Scientist: The target is a HutD family protein from Clostridiaceae: MDYKLQLIKKKHQKTSTWSGGTTTELFIYPKDASYADRNFKWRLSSATVEQEESNFTYLQGVNRWIMTLEGDIKLQHKGYGEKELKPFEPYNFSGQWETKSFGKVRDFNLMLKEDCSGEISSINIEKDMSREIYMHRQEIKNNNFSKVSYALYCVKGQILIRTFHDEVKLNEGDILIINCNLDVEEHEQSPKLYVDVHNNGEDEAVVTTAIVYQI

The starting design is a 90-residue minibinder: GFTPLKDPDEAIKKIFEILEKYKKLIKEYKETGNKEALEEAKRVKKEDLWPGIEQLREFIKEEKDPKKKAELFAQYVRIWEVKFSIRRIL

Folding the sequences together gives this model.
Amino acid sequence: MDYKLQLIKKKHQKTSTWSGGTTTELFIYPKDASYADRNFKWRLSSATVEQEESNFTYLQGVNRWIMTLEGDIKLQHKGYGEKELKPFEPYNFSGQWETKSFGKVRDFNLMLKEDCSGEISSINIEKDMSREIYMHRQEIKNNNFSKVSYALYCVKGQILIRTFHDEVKLNEGDILIINCNLDVEEHEQSPKLYVDVHNNGEDEAVVTTAIVYQI
Amino acid sequence: GFTPLKDPDEAIKKIFEILEKYKKLIKEYKETGNKEALEEAKRVKKEDLWPGIEQLREFIKEEKDPKKKAELFAQYVRIWEVKFSIRRIL
Repeated sequence: MDYKLQLIKKKHQKTSTWSGGTTTELFIYPKDASYADRNFKWRLSSATVEQEESNFTYLQGVNRWIMTLEGDIKLQHKGYGEKELKPFEPYNFSGQWETKSFGKVRDFNLMLKEDCSGEISSINIEKDMSREIYMHRQEIKNNNFSKVSYALYCVKGQILIRTFHDEVKLNEGDILIINCNLDVEEHEQSPKLYVDVHNNGEDEAVVTTAIVYQI
Repeated sequence: GFTPLKDPDEAIKKIFEILEKYKKLIKEYKETGNKEALEEAKRVKKEDLWPGIEQLREFIKEEKDPKKKAELFAQYVRIWEVKFSIRRIL
């Protein structure tokens, strides 16, 4: 499986300030897209929400995943119910829902347009331990996806990410994007990709992940 | 520590021996809770297994015969598969 890595150091990430807190854009695709223009296909962000009550921006045609990294949050979706989340609980909802949030949190947010699907998760790794992530290109259903992206965001600690050909160090706040092209017609010769995420730091490491499939 | 070997086939053989030791330590920890087995498994992985994997990677980089290079890479992938399966014991 051919893959390309993109390391984005914390210092190169853009943070915007708004009345209720800050938002750091971790990744946006395509490169020339902007959140303001709504011309992205998918986007990862982490916000620090410093007020107890906030209204989520209306985002037509956007599927969203959220988890908090710090703090508990309650989400109220007008006409669709409510959901309470503790840290690191992934939750999927529509950007078209009128959504109000309660709680001061730090979050991890994935936005997906119609030609993308995906999900988020988290990994806790004890000192000197590893987590191994296995990517099966040939086991993905034939959904006409042409590309898979895997994001690893170092929330806490320090990690070494090892692949067949590369070793990349992530400090707290760094994110690594692994991009893979898919062979959707025949996969018998498609190689597997293994990713070893090793905690080489002094304390427990916390890593959030996103996987994004694109047409 | 992993003793540098002069050829890749000997390195592969040694890496599989290290994997068996690592597997036994992980199984012991899983089955008995023996924390000393876990600490030794961490040492074996850090000091023996990863250096061996890295040495094999260098042999593959330097191999000029395409057929031999492909054979070495297949064993390298298998080493990663076995290492992954050992983690699933936990």

How does it sit?

Colleague: Its second and third helices lie against the target's strands and neighbouring loops. From helix 3, Phe73, Tyr76, Val77 and Trp80 gather around the target's Phe164, while Trp80, Glu81 and Phe84 meet its Tyr194. Binder Lys45 and Lys83 form salt bridges with the target's Asp196. All the structures and outcomes here are computed predictions about the interface, not measurements.

Scientist: What does Glu81Asp do in helix 3?

Colleague: Predicted binding is stronger. The glutamate only rests against the target's Tyr194. Aspartate keeps that contact, hydrogen-bonds to the same tyrosine and forms a salt bridge with the target's Lys192. The shorter side chain seems to hold the same charge in a more useful place. This becomes the best design so far.

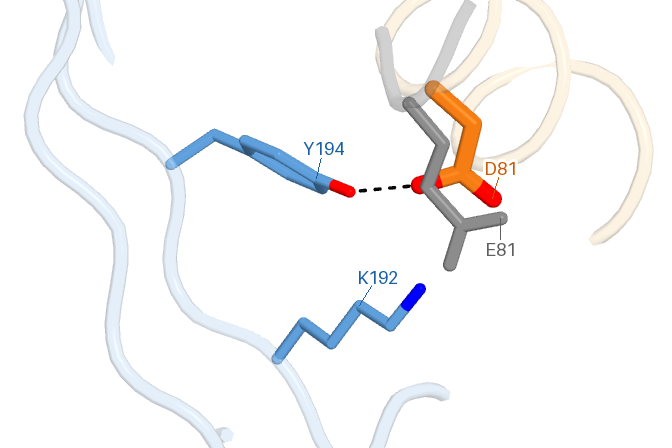
Glu81Asp beside target Lys192 and Tyr194, with the old side chain gray, the new one orange and the target's residues blue. Dashes in these pictures mark polar contacts in a single prediction; the text counts only contacts that most of the models share.

Scientist: And Phe73His, earlier in that helix?

Colleague: That is expected to be a much weaker binder. Phenylalanine lies against the target's Phe164, His165 and Gln189, but with histidine the binder has no reliable placement. A smaller, more polar ring may cover this patch poorly.

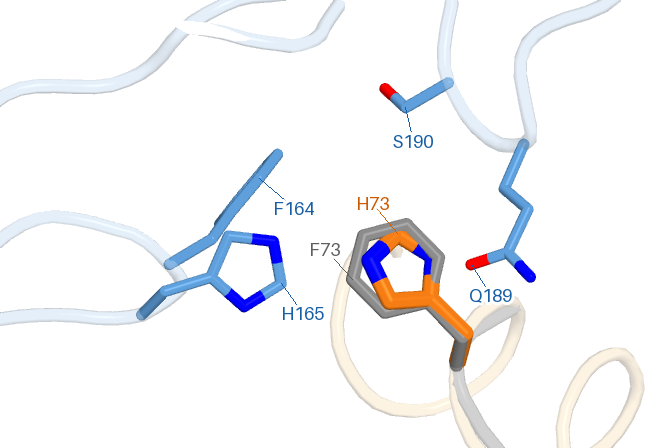
Phe73His laid onto the earlier design's pose, with target Phe164, His165, Gln189 and Ser190.

Scientist: What about Tyr76Leu/Val77Met?

Colleague: A large predicted loss. Both original residues touch the target's Phe164, and Tyr76 also hydrogen-bonds to its backbone. Leucine cannot make that bond, and methionine is longer and more flexible than valine. Either could matter, but the variant's position is too uncertain to say.

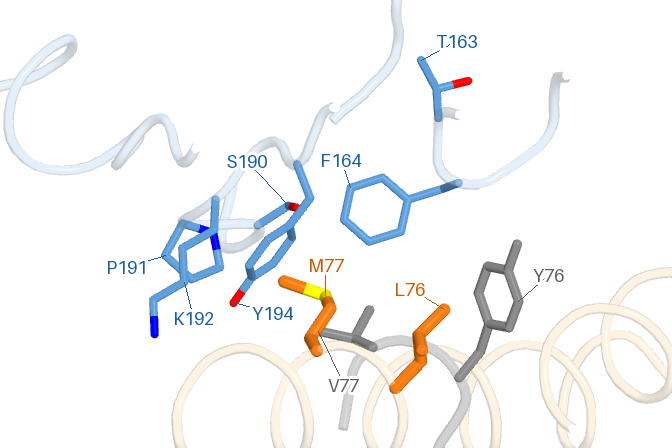
Tyr76Leu/Val77Met near target Phe164, Ser190 and Tyr194.

Scientist: How does Ala11Val/Lys45Ser fare?

Colleague: It is far superior by the score, and both edits carry forward. Position 11, in helix 1, has no consistent target contact before or after. In helix 2, serine gives up the lysine's hydrogen bond to target Ser130 and its salt bridge with Asp196. The contacts don't explain the gain, and neither edit can be credited alone.

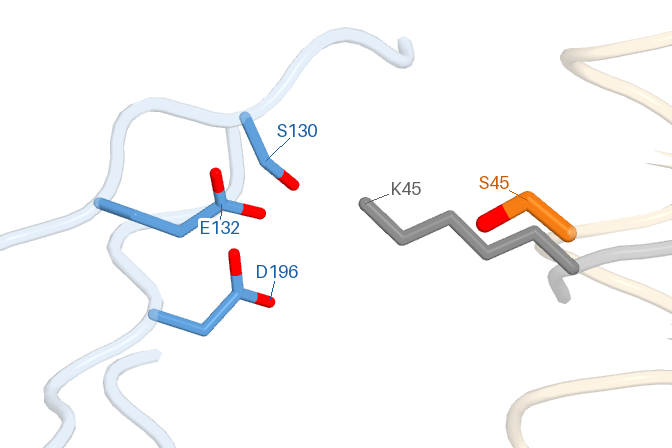
Lys45Ser with target Ser130, Glu132 and Asp196.

Scientist: What happens with Leu90Ile, at the binder's tail?

Colleague: Predicted binding is much weaker. Leucine only grazes the target's Met129, yet with isoleucine no dependable binding arrangement emerges. So faint a contact doesn't account for that.

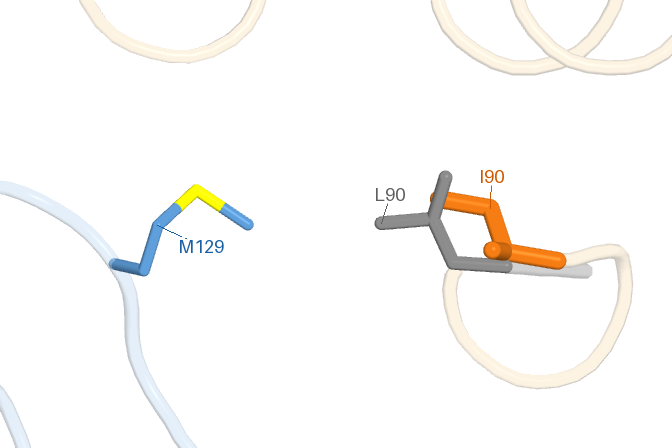
Leu90Ile laid onto the earlier design's pose, beside target Met129.

Scientist: And Asp81Ser?

Colleague: It is far inferior by the score, and the model cannot place it with confidence. Aspartate engages both Lys192 and Tyr194 on the target. Serine can hydrogen-bond, but it is shorter and uncharged, so losing the salt bridge is a plausible cause.

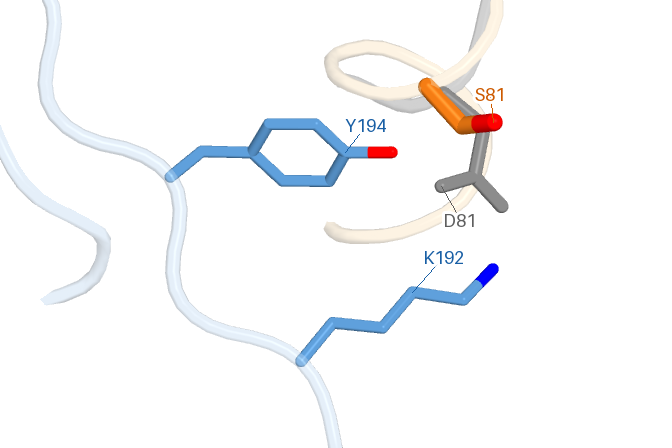
Asp81Ser laid onto the earlier design's pose, with target Lys192 and Tyr194.

Scientist: What comes of Ala70Gln/Asp81Val?

Colleague: The predicted loss is large, and the docking is again uncertain. Ala70, in helix 3, just brushes the target's Gln189, and glutamine adds bulk there. Valine can make neither of the aspartate's polar bonds to target Lys192 and Tyr194. The serine result makes position 81 suspect, though glutamine may contribute.

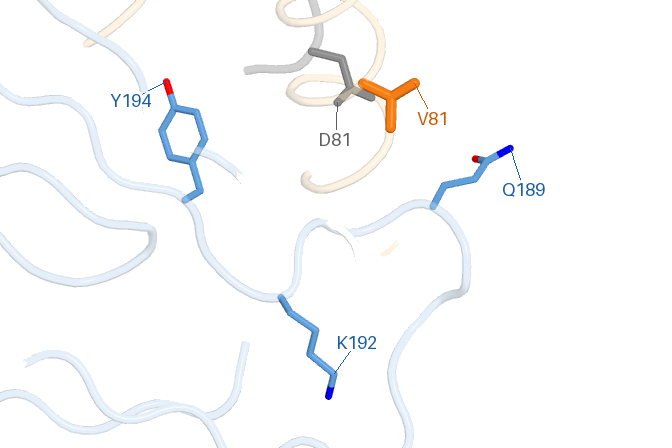
Asp81Val with target Gln189, Lys192 and Tyr194.

Scientist: How about Glu54Arg/Arg87Tyr?

Colleague: That is expected to be a stronger binder. In helix 2, Glu54 pairs with the target's Arg162 but sits near its like-charged Glu167. Arginine reverses this, pairing with Glu167 while lying near Arg162. In helix 3, Arg87 bonds to the backbone of target Ser130 and forms a salt bridge with Glu132. Tyrosine instead spreads over Ser130, Arg131, Glu132 and Asp196, hydrogen-bonding to the last. That broader coverage may help, though this variant doesn't separate the edits. Both join the best design so far.

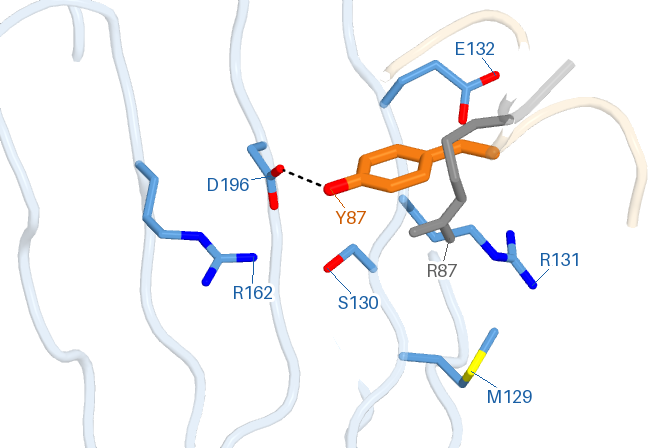
Arg87Tyr among target Ser130, Arg131, Glu132 and Asp196.

Scientist: What does Phe73Tyr/Asp81Pro do?

Colleague: Predicted binding falls sharply. Phe73 now rests on the target's Phe164, Glu188 and Ser190, whereas tyrosine here touches His165 instead. Proline stays against target Tyr194 but loses the hydrogen bond to it and the salt bridge with Lys192. Lacking a backbone amide hydrogen, proline may also distort helix 3.

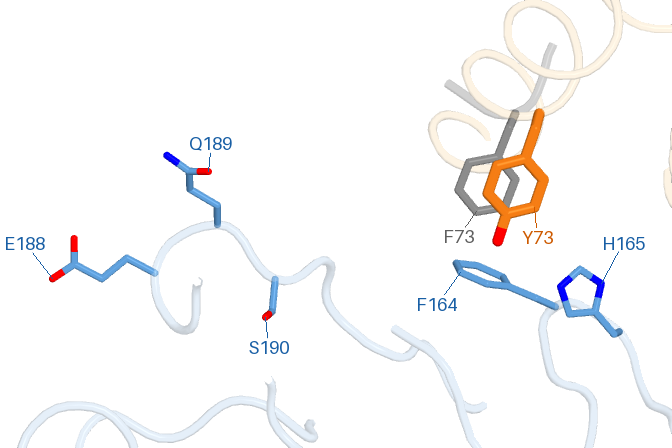
Phe73Tyr with target Phe164, His165, Glu188 and Ser190.

Scientist: And Arg57Ala/Tyr76Phe?

Colleague: It comes out far inferior by the score. Arg57, in helix 2, leans on the target's His165 and pairs with Glu167, and alanine keeps neither contact. Phenylalanine at 76 still meets target Phe164 but lacks the hydroxyl that bonds to its backbone. Each edit removes a polar anchor, so either or both could be responsible.

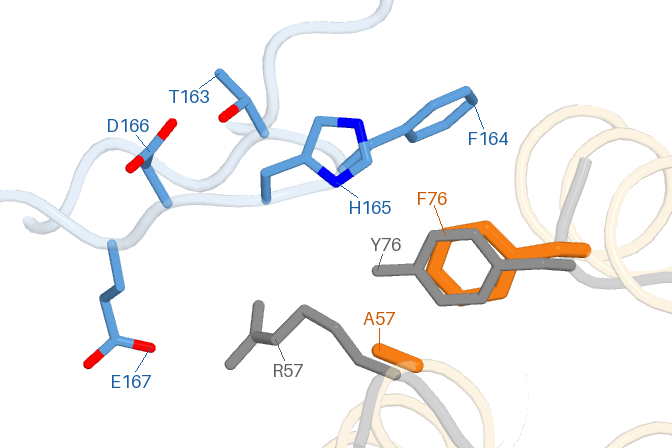
Arg57Ala/Tyr76Phe beside target Phe164, His165 and Glu167.

Scientist: Where does Arg54Leu/Phe84Tyr land?

Colleague: At a large predicted loss. Leucine hardly reaches the target's Glu167, and both Arg54's and Arg57's salt bridges to it disappear. Tyrosine at 84 keeps the phenylalanine's contacts with target Glu132, Tyr134 and Tyr194 but loses Val195 and Asp196. Lost charge pairing and a less snug ring are both possible causes.

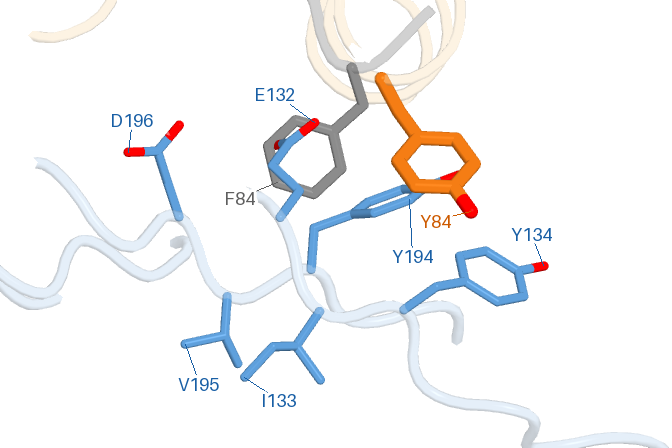
Phe84Tyr among target Glu132, Tyr134, Tyr194, Val195 and Asp196.

Scientist: What about Lys42Glu in helix 2?

Colleague: It is expected to be a far weaker binder. Lysine hydrogen-bonds to the backbone of target Lys127 and lies along Asp128 and Met129. Glutamate keeps only Met129. It cannot donate that hydrogen bond, and Asp128 probably repels it. Binder Lys46 picks up a salt bridge with Asp128, but Trp80 loses touch with the target's Arg162 and Asp196.

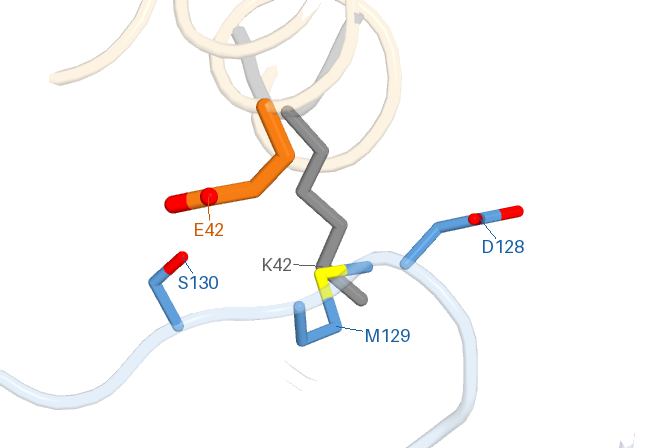
Lys42Glu with the old binder laid onto the new pose, beside target Asp128, Met129 and Ser130.

Scientist: How does Asp81Glu/Ser85Pro compare?

Colleague: Predicted binding is much weaker. Glutamate again only rests on the target's Tyr194, without the hydrogen bond or the salt bridge to Lys192, which fits the idea that length matters alongside charge. Position 85 has no stable target contact either way, but proline could bend helix 3. Further along, binder Arg88 loses its hydrogen bond to target Tyr134.

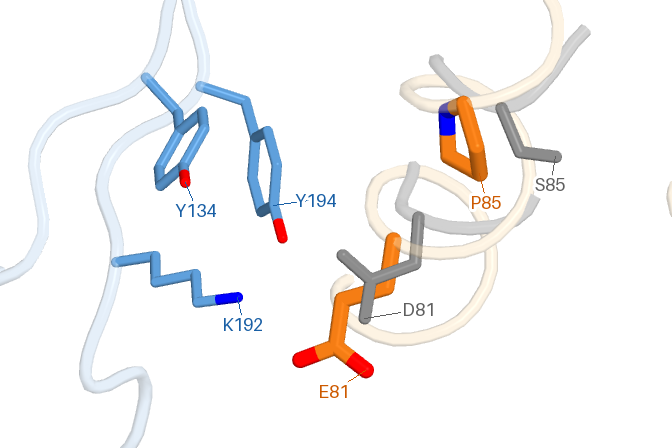
Asp81Glu/Ser85Pro with target Tyr134, Lys192 and Tyr194.

Scientist: And Trp80Phe/Phe84Tyr?

Colleague: By the score, it is markedly inferior. Tryptophan spans the target's Arg162, Thr163, Phe164, Tyr194 and Asp196, while phenylalanine keeps only Tyr194. Tyrosine at 84 again misses target Val195 and Asp196. Binder Tyr76 also loses its backbone bond to Phe164, suggesting that the disturbance spreads beyond the edited rings.

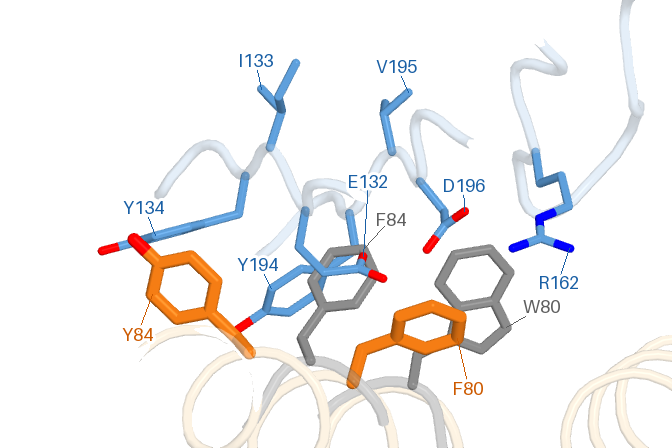
Trp80Phe/Phe84Tyr among target Glu132, Tyr134, Arg162, Tyr194 and Asp196.

Scientist: What does Tyr87Arg do by itself?

Colleague: It brings a large predicted loss. Arginine regains the bond to target Ser130's backbone and the salt bridge with Glu132, but gives up the tyrosine's contacts with Arg131 and Asp196. Binder Trp80 and Phe84 come away from Asp196 too. With Arg54 still present, this isolates tyrosine's value, which probably lies in its broad ring and well-placed hydroxyl.

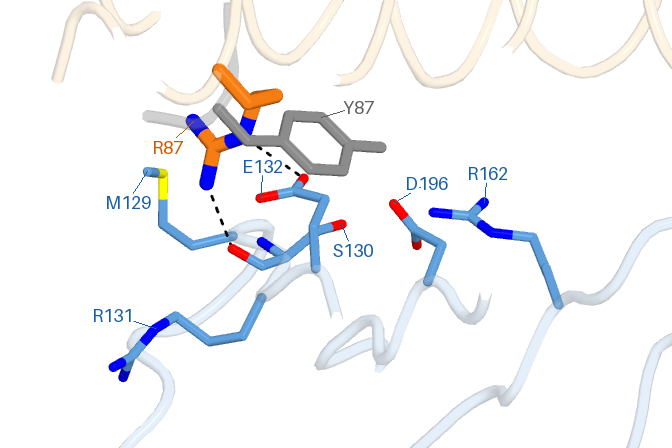
Tyr87Arg among target Ser130, Arg131, Glu132 and Asp196.

Scientist: And Phe73Tyr by itself?

Colleague: Predicted binding is about the same. Tyrosine keeps the contacts with target Phe164, Glu188 and Ser190, adds Gln189 and hydrogen-bonds to Glu188. That bond may merely repay the cost of taking the hydroxyl away from water. The result points to proline as the likely problem in Phe73Tyr/Asp81Pro. The best design so far keeps phenylalanine.

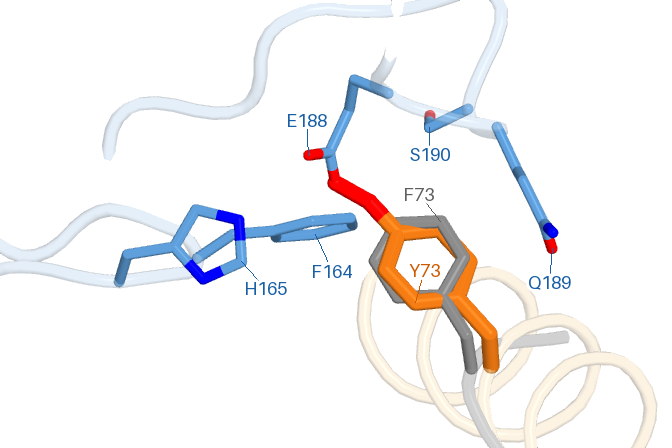
Phe73Tyr with target Phe164, Glu188, Gln189 and Ser190.

Scientist: What about Trp80Phe alone?

Colleague: That is expected to be a much weaker binder. The smaller ring touches target Glu132 and Tyr194 but leaves Arg162, Thr163, Phe164 and Asp196. Binder Arg57 and Ile60 now meet Phe164, while Val77's contact and Tyr76's hydrogen bond there vanish. Tryptophan's breadth seems to organize this whole patch. Since this edit alone is so costly, Trp80Phe/Phe84Tyr says little about position 84.

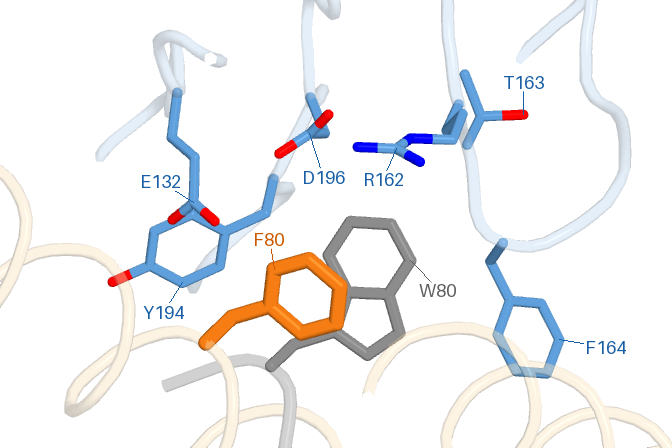
Trp80Phe among target Glu132, Arg162, Phe164, Tyr194 and Asp196.

Scientist: How does Lys83Trp in helix 3 fare?

Colleague: It is far inferior by the score. Lysine forms a salt bridge with the target's Asp196, whereas tryptophan only skims Asp196 and Ser130. The binder shifts, with Trp50 leaving target Asp196 and Phe84 leaving Tyr134. A bulky, neutral ring appears to suit this acidic spot poorly.

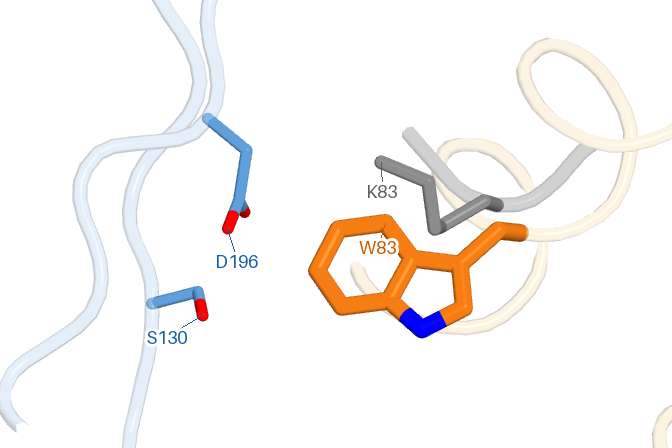
Lys83Trp beside target Ser130 and Asp196.

Scientist: Which design is best overall?

Colleague: The one carrying Ala11Val/Lys45Ser/Glu54Arg/Glu81Asp/Arg87Tyr. Its interface is modelled with confidence, and its predicted binding is far stronger than the starting design's.

Its sequence is: GFTPLKDPDEVIKKIFEILEKYKKLIKEYKETGNKEALEEAKRVSKEDLWPGIRQLREFIKEEKDPKKKAELFAQYVRIWDVKFSIYRIL

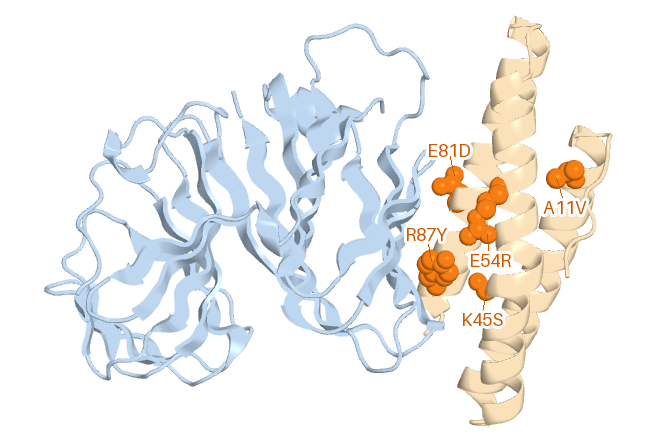
The final complex, with the target pale blue, the binder pale orange and the side chains that differ from the start as orange spheres.

Scientist: So what does this target want from a binder?

Colleague: The predictions favor an aromatic face on helix 3. Binder position 80 needs tryptophan's reach from the target's Phe164 to its Tyr194, position 87 prefers tyrosine bonded to Asp196, and position 73 takes phenylalanine or tyrosine. Binder Tyr76, Val77 and Phe84 complete that face, though they change only in paired edits.

Around it, the predictions favor precisely placed charges: a short acid at 81 for the target's Lys192 and Tyr194, lysine at 83 for its Asp196, and lysine at 42 near its Asp128. Arginines at 54 and 57 suit the target's Glu167, on less direct evidence. Val11 and Ser45 are favored together, and Leu90 over isoleucine, for reasons the contacts leave open.

The changes to avoid, by these predictions, are a smaller ring at 73 or 80, an acid at 42, a bulky ring at 83, arginine at 87, loss of the aspartate at 81 and, probably, proline within helix 3.